Scientist: Which surface of the target does the binder cover?

Colleague: The target is a four helix bundle protein from Endozoicomonas. The binder, an 89-residue minibinder, covers its N-terminal loop, the start of its first helix and one face of its C-terminal helix.

Scientist: Here are the sequences.

Target: MSNYKDLLVWQMSIELVKDIYRLIPKLPDSERYNLSDQMKRSAVSVPSNIAECAGRGSNKDYLRFLYIARGSLRELETQLIIIGELEFYKPVALLEKVNTLSKMLAGLVNAIKYAA

Starting binder: MSERRRERIRERMERTLERLRELASDEEDRRLVRAFVSGNTPASRAALRAYIASGEAQRFVRRLEDRLGDEGLEALAEFEGLVHMLRFD

Predicted structure:
């Protein structure tokens, strides 16, 4: 039985999803629809792919999902930078959380690569 | 999983812990590393889940990042991943 819910990286990624959902009402109404949909998808993808990784039987499948999670974090990072450049929101605290999670995800990737 | 693969994982876990200890500069840092390691034993997972649910995990991760930097975060997550790999069914 896989217990991905015990992984700190997964738990921190769940917290990031909550932070993104709390951000959405603070964006201008005219841009809330498009940017918020993209940001929600990017954020939710991270814990989803970490969970898929834990459910797979091979380390190569594991890495593939972890790389997808890493890509989703980079996408979210860019989206946060965009909302900052457009002056919709000051994303510094969220960018710090994305960076922290990115470093933790790199560590998990290293573990799986070594165990492969 | 083969016993050879298990032994490789254990060796990597030990190297990862050694790196965390090398990054620790005082007793507070060493306490943080010990708390993390104890939370990753089978007996401690229920306690860790309660710790996470309380919101202390985010403070713990932030504190470890502040004290041990990016290398500490990577080592923490690597150790956790290696423990996870050993717990396959």
């Amino acid at each position: 039985m896989s217990n991905y819910k015990d992984l700190l990286v997964w738990q921190m990624s769940i917290e990031l999803v909550k932070d993104i959902y709390r951000l959405i009402p603070k964006l201008p109404d005219s841009e809330r629809y498009n940017l918020s949909d993209q940001m929600k998808r990017s954020a939710v993808s991270v814990p989803s792919n970490i969970a898929e990784c834990a459910g797979r039987g091979s380390n190569k499948d594991y890495l593939r999902f972890l790389y997808i999670a890493r890509g989703s974090l980079r996408e979210l990072e860019t989206q946060l930078i965009i909302i900052g450049e457009l002056e919709f929101y000051k994303p510094v605290a969220l960018l710090e959380k994305v960076n922290t999670l990115s470093k933790m995800l790199a560590g998990l990737v290293n573990a799986i690569k070594y165990a492969a | 999983m083969s016993e050879r693969r298990r032994e490789r994982i254990r060796e990597r876990m030990e190297r990862t812990l050694e790196r965390l200890r090398e990054l620790a500069s005082d007793e507070e840092d060493r306490r943080l590393v010990r708390a993390f390691v104890s939370g990753n034993t089978p007996a401690s997972r229920a306690a860790l889940r309660a710790y996470i649910a309380s919101g202390e995990a985010q403070r713990f991760v932030r504190r470890l990042e502040d004290r041990l930097g990016d290398e500490g975060l990577e080592a923490l997550a690597e150790f956790e991943g290696l423990v996870h790999m050993l717990r396959f069914d």

How firm is the evidence?

Colleague: All structures and outcomes here are computed, and only experiments could confirm them. Each design mutates the incumbent, the best binder so far, and is compared with it.

Scientist: What happens with I52->L and D89->E?

Colleague: The pair is predicted to be harmless, with no real gain, so the starting binder stays. Leucine keeps isoleucine's contact with target L8 but loses target Q11. Binder D89 only grazes target M1, so there is probably little to lose there.

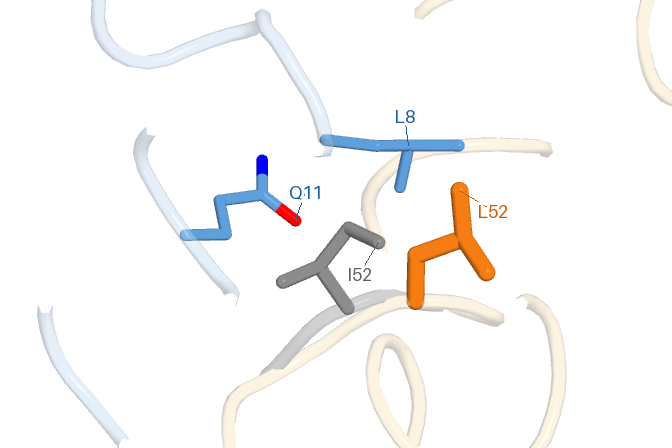
I52->L near target L8 and Q11, with the old side chain gray, the new one orange and target residues blue. These views use one predicted model apiece and draw its polar contacts as dashes; the description keeps to bonds found in a majority of the models.

Scientist: And R12->W with E65->T?

Colleague: Predicted affinity is lower. Tryptophan still rests against target Y114, but binder R15 loses its hydrogen bond to that tyrosine. Threonine gives up glutamate's hydrogen bond to target T100, probably for lack of reach. Either loss could matter.

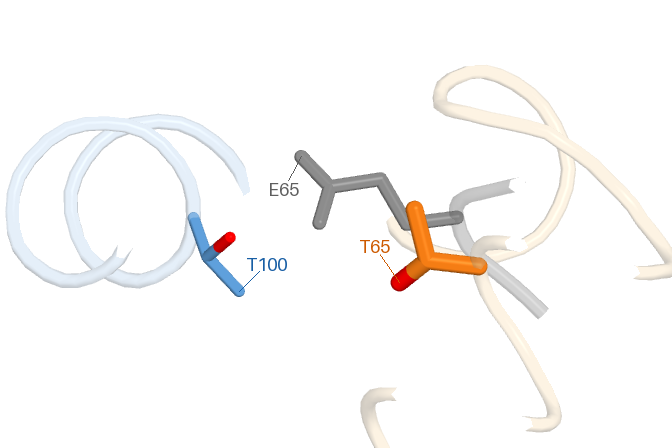
E65->T beside target T100.

Scientist: How about L76->W and E80->I?

Colleague: That design is inferior by the score. Tryptophan fills out a faint contact with target L8 and M104. Isoleucine, however, loses glutamate's contacts with target L7 and L8, including a hydrogen bond to the backbone that a hydrocarbon side chain cannot make. Binder Q58 also leaves target M12 and E15.

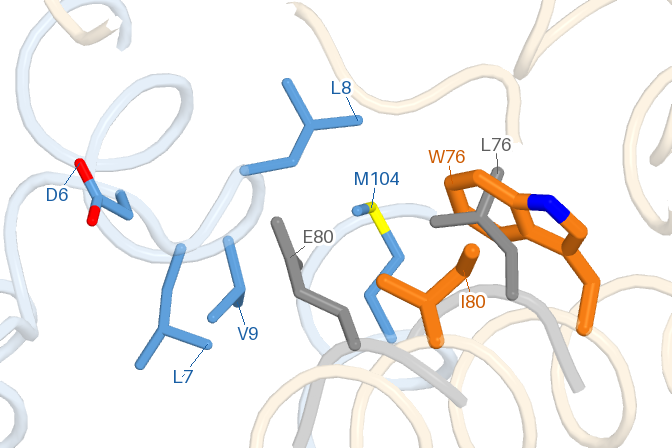
E80->I and L76->W with target D6, L7, L8, V9 and M104.

Scientist: Suppose we take R45->Q with E80->D?

Colleague: Predicted affinity is about unchanged, and the incumbent stays. Aspartate preserves the hydrogen bond to the backbone of target L8, so a shorter polar group seems sufficient. Glutamine drops arginine's salt bridge to target D6, which may be dispensable or offset by binder F88 meeting target N3.

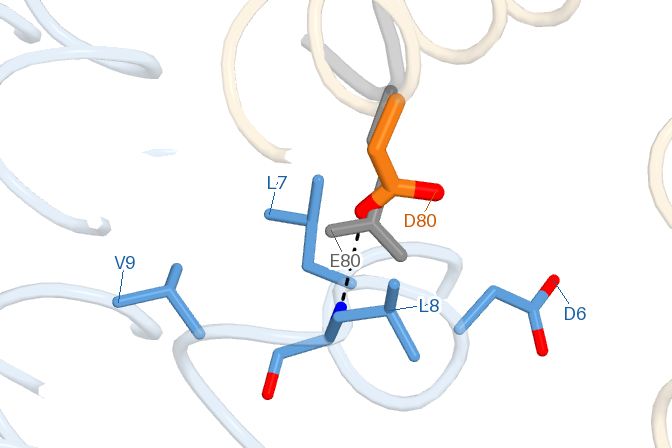
E80->D beside target D6, L7, L8 and V9.

Scientist: What of R12->K, L73->F, L76->M and L82->S together?

Colleague: They are predicted to be very harmful, and the binder can no longer be placed reliably. In the incumbent, R12 meets target Y114, L73 lies against target T100, K103 and M104, and L82 covers target A111. Disturbing several supports on one helix may be too much, but no single mutation can be blamed.

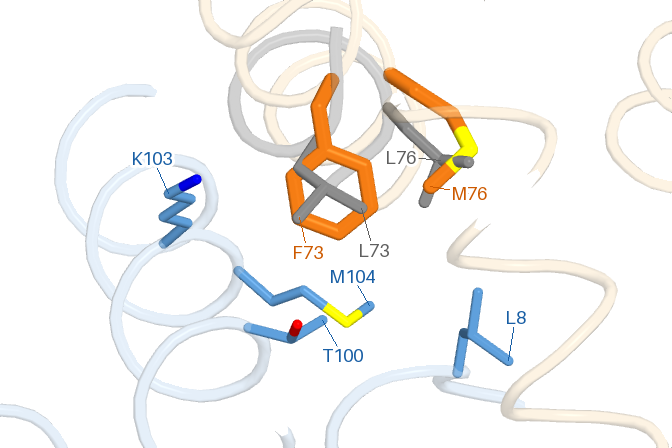
L73->F and L76->M with target L8, T100, K103 and M104.

Scientist: Where do I52->V and E80->N lead?

Colleague: To higher predicted affinity, making this the incumbent. The smaller valine trades target L8 for M12 and keeps Q11, while asparagine only brushes target L7 and L8. Binder L48 now reaches target D6 and Q11, though binder R49 loses its salt bridge to D6. Perhaps the region settles more comfortably, but the contacts give no clear explanation.

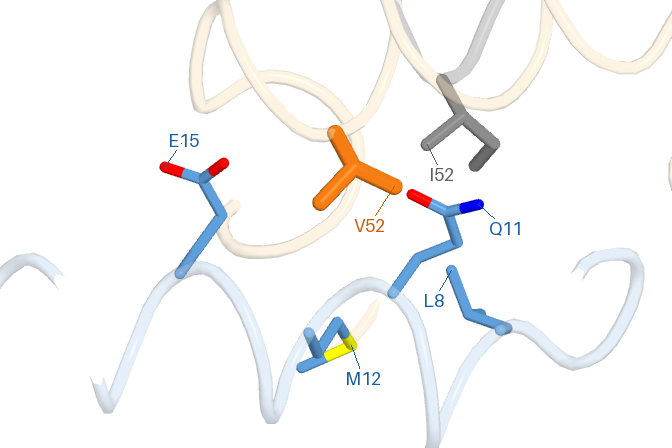
I52->V with target L8, Q11, M12 and E15.

Scientist: From there, R12->H and M85->I?

Colleague: The combination is predicted to be harmful. Histidine stays against target Y114, and isoleucine adds target A111 to methionine's contacts with target I112 and A115. Binder V52 loses target M12, and binder R45 loses target K5. Those shifts might contribute, but the cause is unclear.

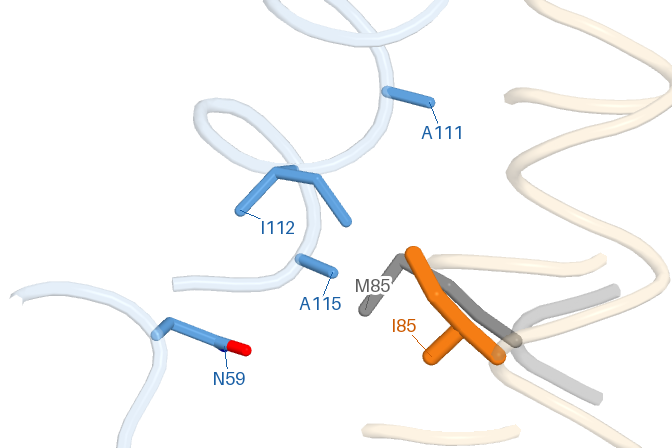
M85->I with target N59, A111, I112 and A115.

Scientist: What if R12->H comes with L73->A?

Colleague: By the score, it is inferior to the incumbent. Histidine again meets target Y114. Alanine retains only target K103, where leucine also covers T100 and M104. Lost nonpolar packing is a plausible cost, although the histidine may share responsibility.

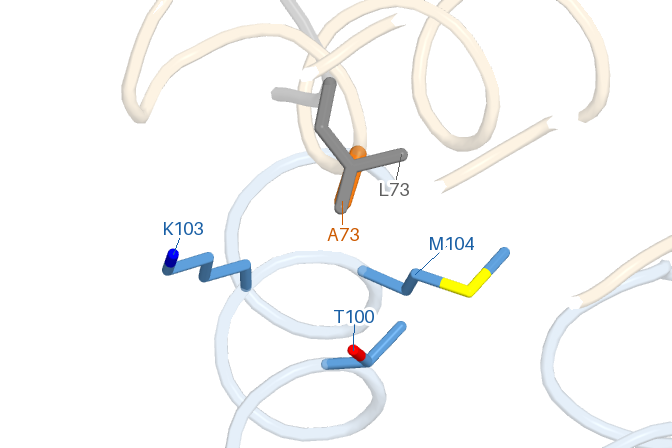
L73->A with target T100, K103 and M104.

Scientist: And I9->T, R45->V, L73->F and R87->V?

Colleague: Predicted affinity is far lower, with no dependable binding arrangement. The mutations replace isoleucine's contact with target A115, arginine 45's polar links to target S2 and D6, and leucine's fit by target M104. Both designs containing L73->F lose their placement, so the ring may be too bulky, but each has other mutations.

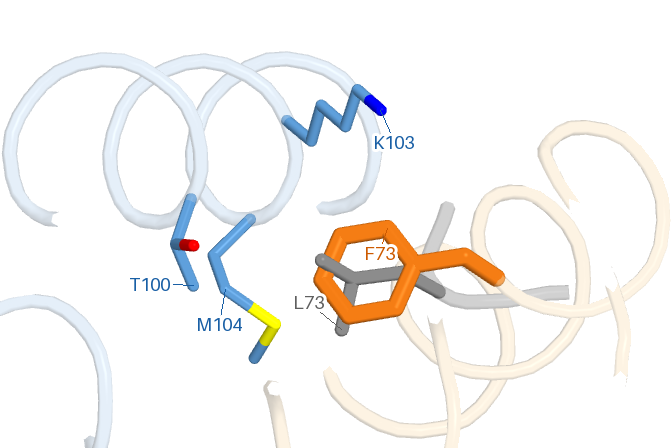
L73->F with target T100, K103 and M104.

Scientist: How do D66->R, H84->N, R87->I and F88->Y fare?

Colleague: This design is superior by the score and becomes the incumbent. Asparagine keeps histidine's contact with target L7 and adds a hydrogen bond to the backbone of target N3. Tyrosine stays against N3, and its hydroxyl allows a hydrogen bond to target D6. Binder R45 loses its salt bridge to D6, and positions 66 and 87 make no lasting contact. The new bonds plausibly help, since loops expose polar groups, though neither is tested alone.

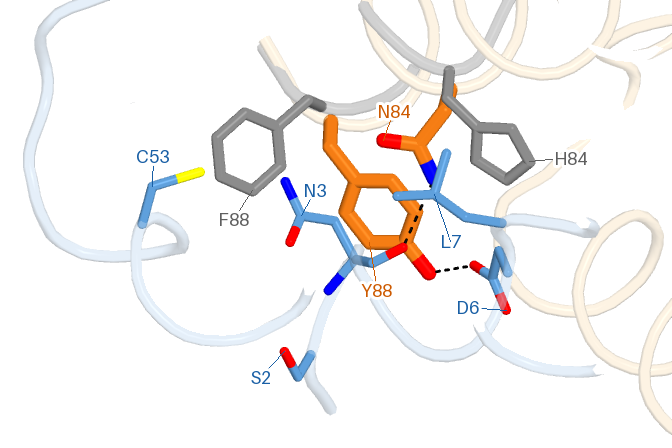
H84->N and F88->Y with target S2, N3, D6, L7 and C53.

Scientist: What do R62->D and L82->N do?

Colleague: They lower the predicted affinity. Position 62 stays clear of the target with either residue. Leucine covers target A111, whereas asparagine hardly reaches it, and a polar amide is probably a poor partner for alanine's methyl group.

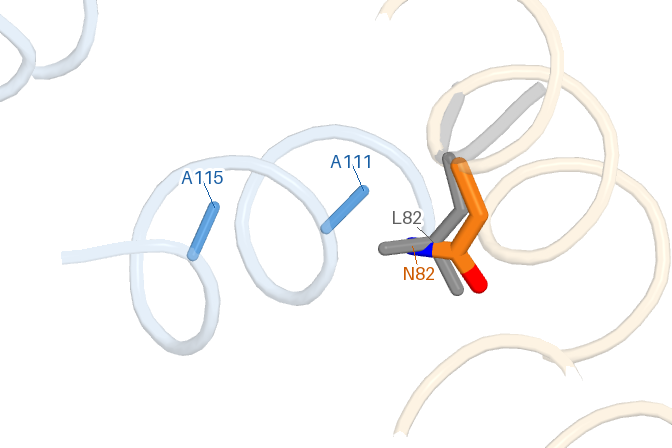
L82->N beside target A111 and A115.

Scientist: Consider L48->F, E65->D, A77->T and E78->Y.

Colleague: The result is far inferior by the score. Phenylalanine keeps target D6, and tyrosine keeps target G107, N110 and A111. Aspartate retains the bond to target T100 and adds a salt bridge to target K103. Threonine bonds to the backbone of target M104 but loses alanine's contact with G107. The contacts don't explain such a drop, though extra bulk facing a glycine could hold the helices apart.

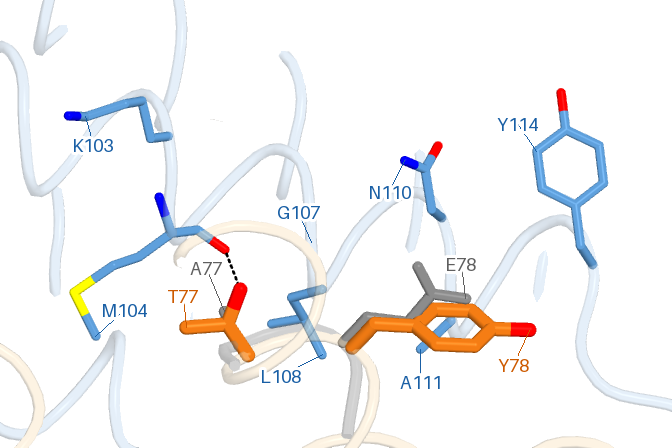
E78->Y and A77->T with target K103, M104, G107, L108, N110, A111 and Y114.

Scientist: What about R5->Y with E74->D?

Colleague: That pair is predicted to be strongly harmful. Tyrosine lies against target A115 but lacks arginine's hydrogen bond to its backbone. Aspartate, a carbon shorter than glutamate, only skims target K103 and A106, so lost reach may contribute.

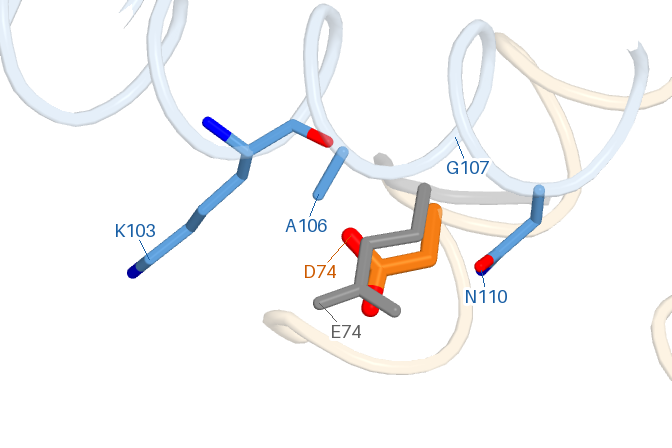
E74->D with target K103, A106, G107 and N110.

Scientist: And R12->W with F36->W?

Colleague: Predicted affinity falls sharply. The tryptophans keep the old partners, target Y114 and L8 respectively, but binder N80 loses a hydrogen bond that it makes in the incumbent to the backbone of target D6. The larger rings may nudge the binder out of position.

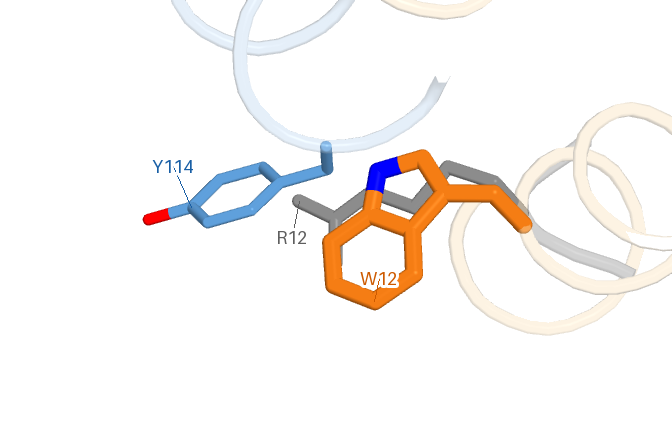
R12->W beside target Y114.

Scientist: How does L48->R with N84->L compare?

Colleague: It is much inferior by the score. Arginine makes only glancing contact with target D6, where leucine sits snugly, despite the opposite charges. At 84, leucine touches target D6 and L7 but cannot bond to the backbone of N3. That fits a need for a polar group there, without isolating it.

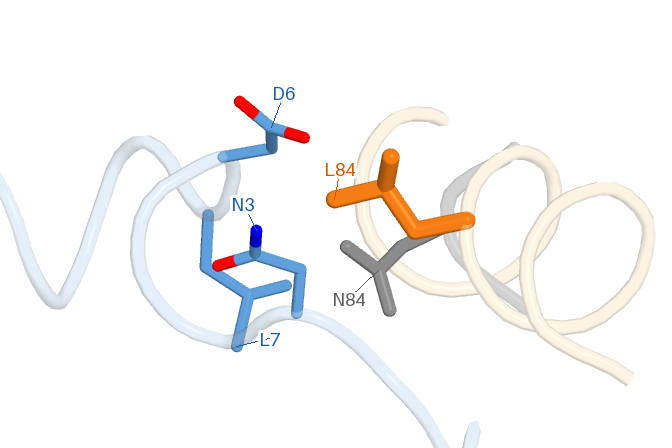
N84->L with target N3, D6 and L7.

Scientist: What happens with N40->M and A77->G?

Colleague: Together they are predicted to be helpful, and the design becomes the incumbent. Methionine gives target L8 a nonpolar partner where asparagine scarcely reaches. Glycine has lighter contact than alanine with target M104 and G107, but may let the helices sit closer. Either could account for the gain, which comes despite binder R5 losing its bond to target A115.

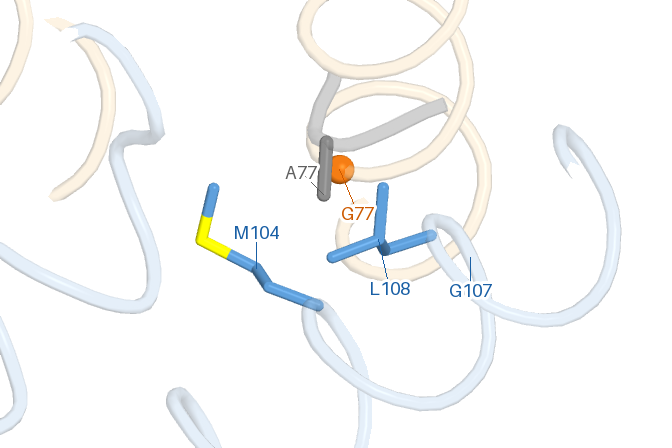
A77->G with target M104, G107 and L108.

Scientist: Which design is best overall?

Colleague: That one, with far higher predicted affinity than the start and a confidently modelled interface. It carries N40->M, I52->V, D66->R, A77->G, E80->N, H84->N, R87->I and F88->Y.

Final binder: MSERRRERIRERMERTLERLRELASDEEDRRLVRAFVSGMTPASRAALRAYVASGEAQRFVRRLERRLGDEGLEALGEFNGLVNMLIYD

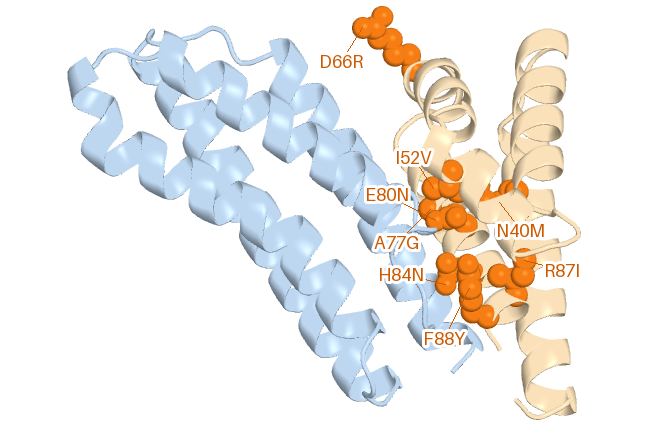
The final complex, with the target pale blue, the binder pale orange and side chains that differ from the start as orange spheres.

Scientist: So what does this target want from a binder?

Colleague: The predictions favor nonpolar cover for target L8, from binder F36, M40 and V52, beside polar groups that meet the N-terminal loop. Binder N80 and N84 bond to the target's backbone there, while Y88 and R49 engage target D6.

Along the target's C-terminal helix, they favor aliphatic side chains: binder V61 by M104, L73 by T100 and K103, L82 by A111, and M85 by I112 and A115. A small residue at binder 77 appears to suit target G107. Long charged side chains complete this face, with binder R12 against target Y114, E74 against K103, E65 bonding to T100 and R66 pairing with E96.

They argue against replacing binder R12 or L73, shortening E74, adding bulk at 36 or 77, making 82 polar, or making 80 or 84 nonpolar. Because every design combines mutations, each of these preferences remains an inference.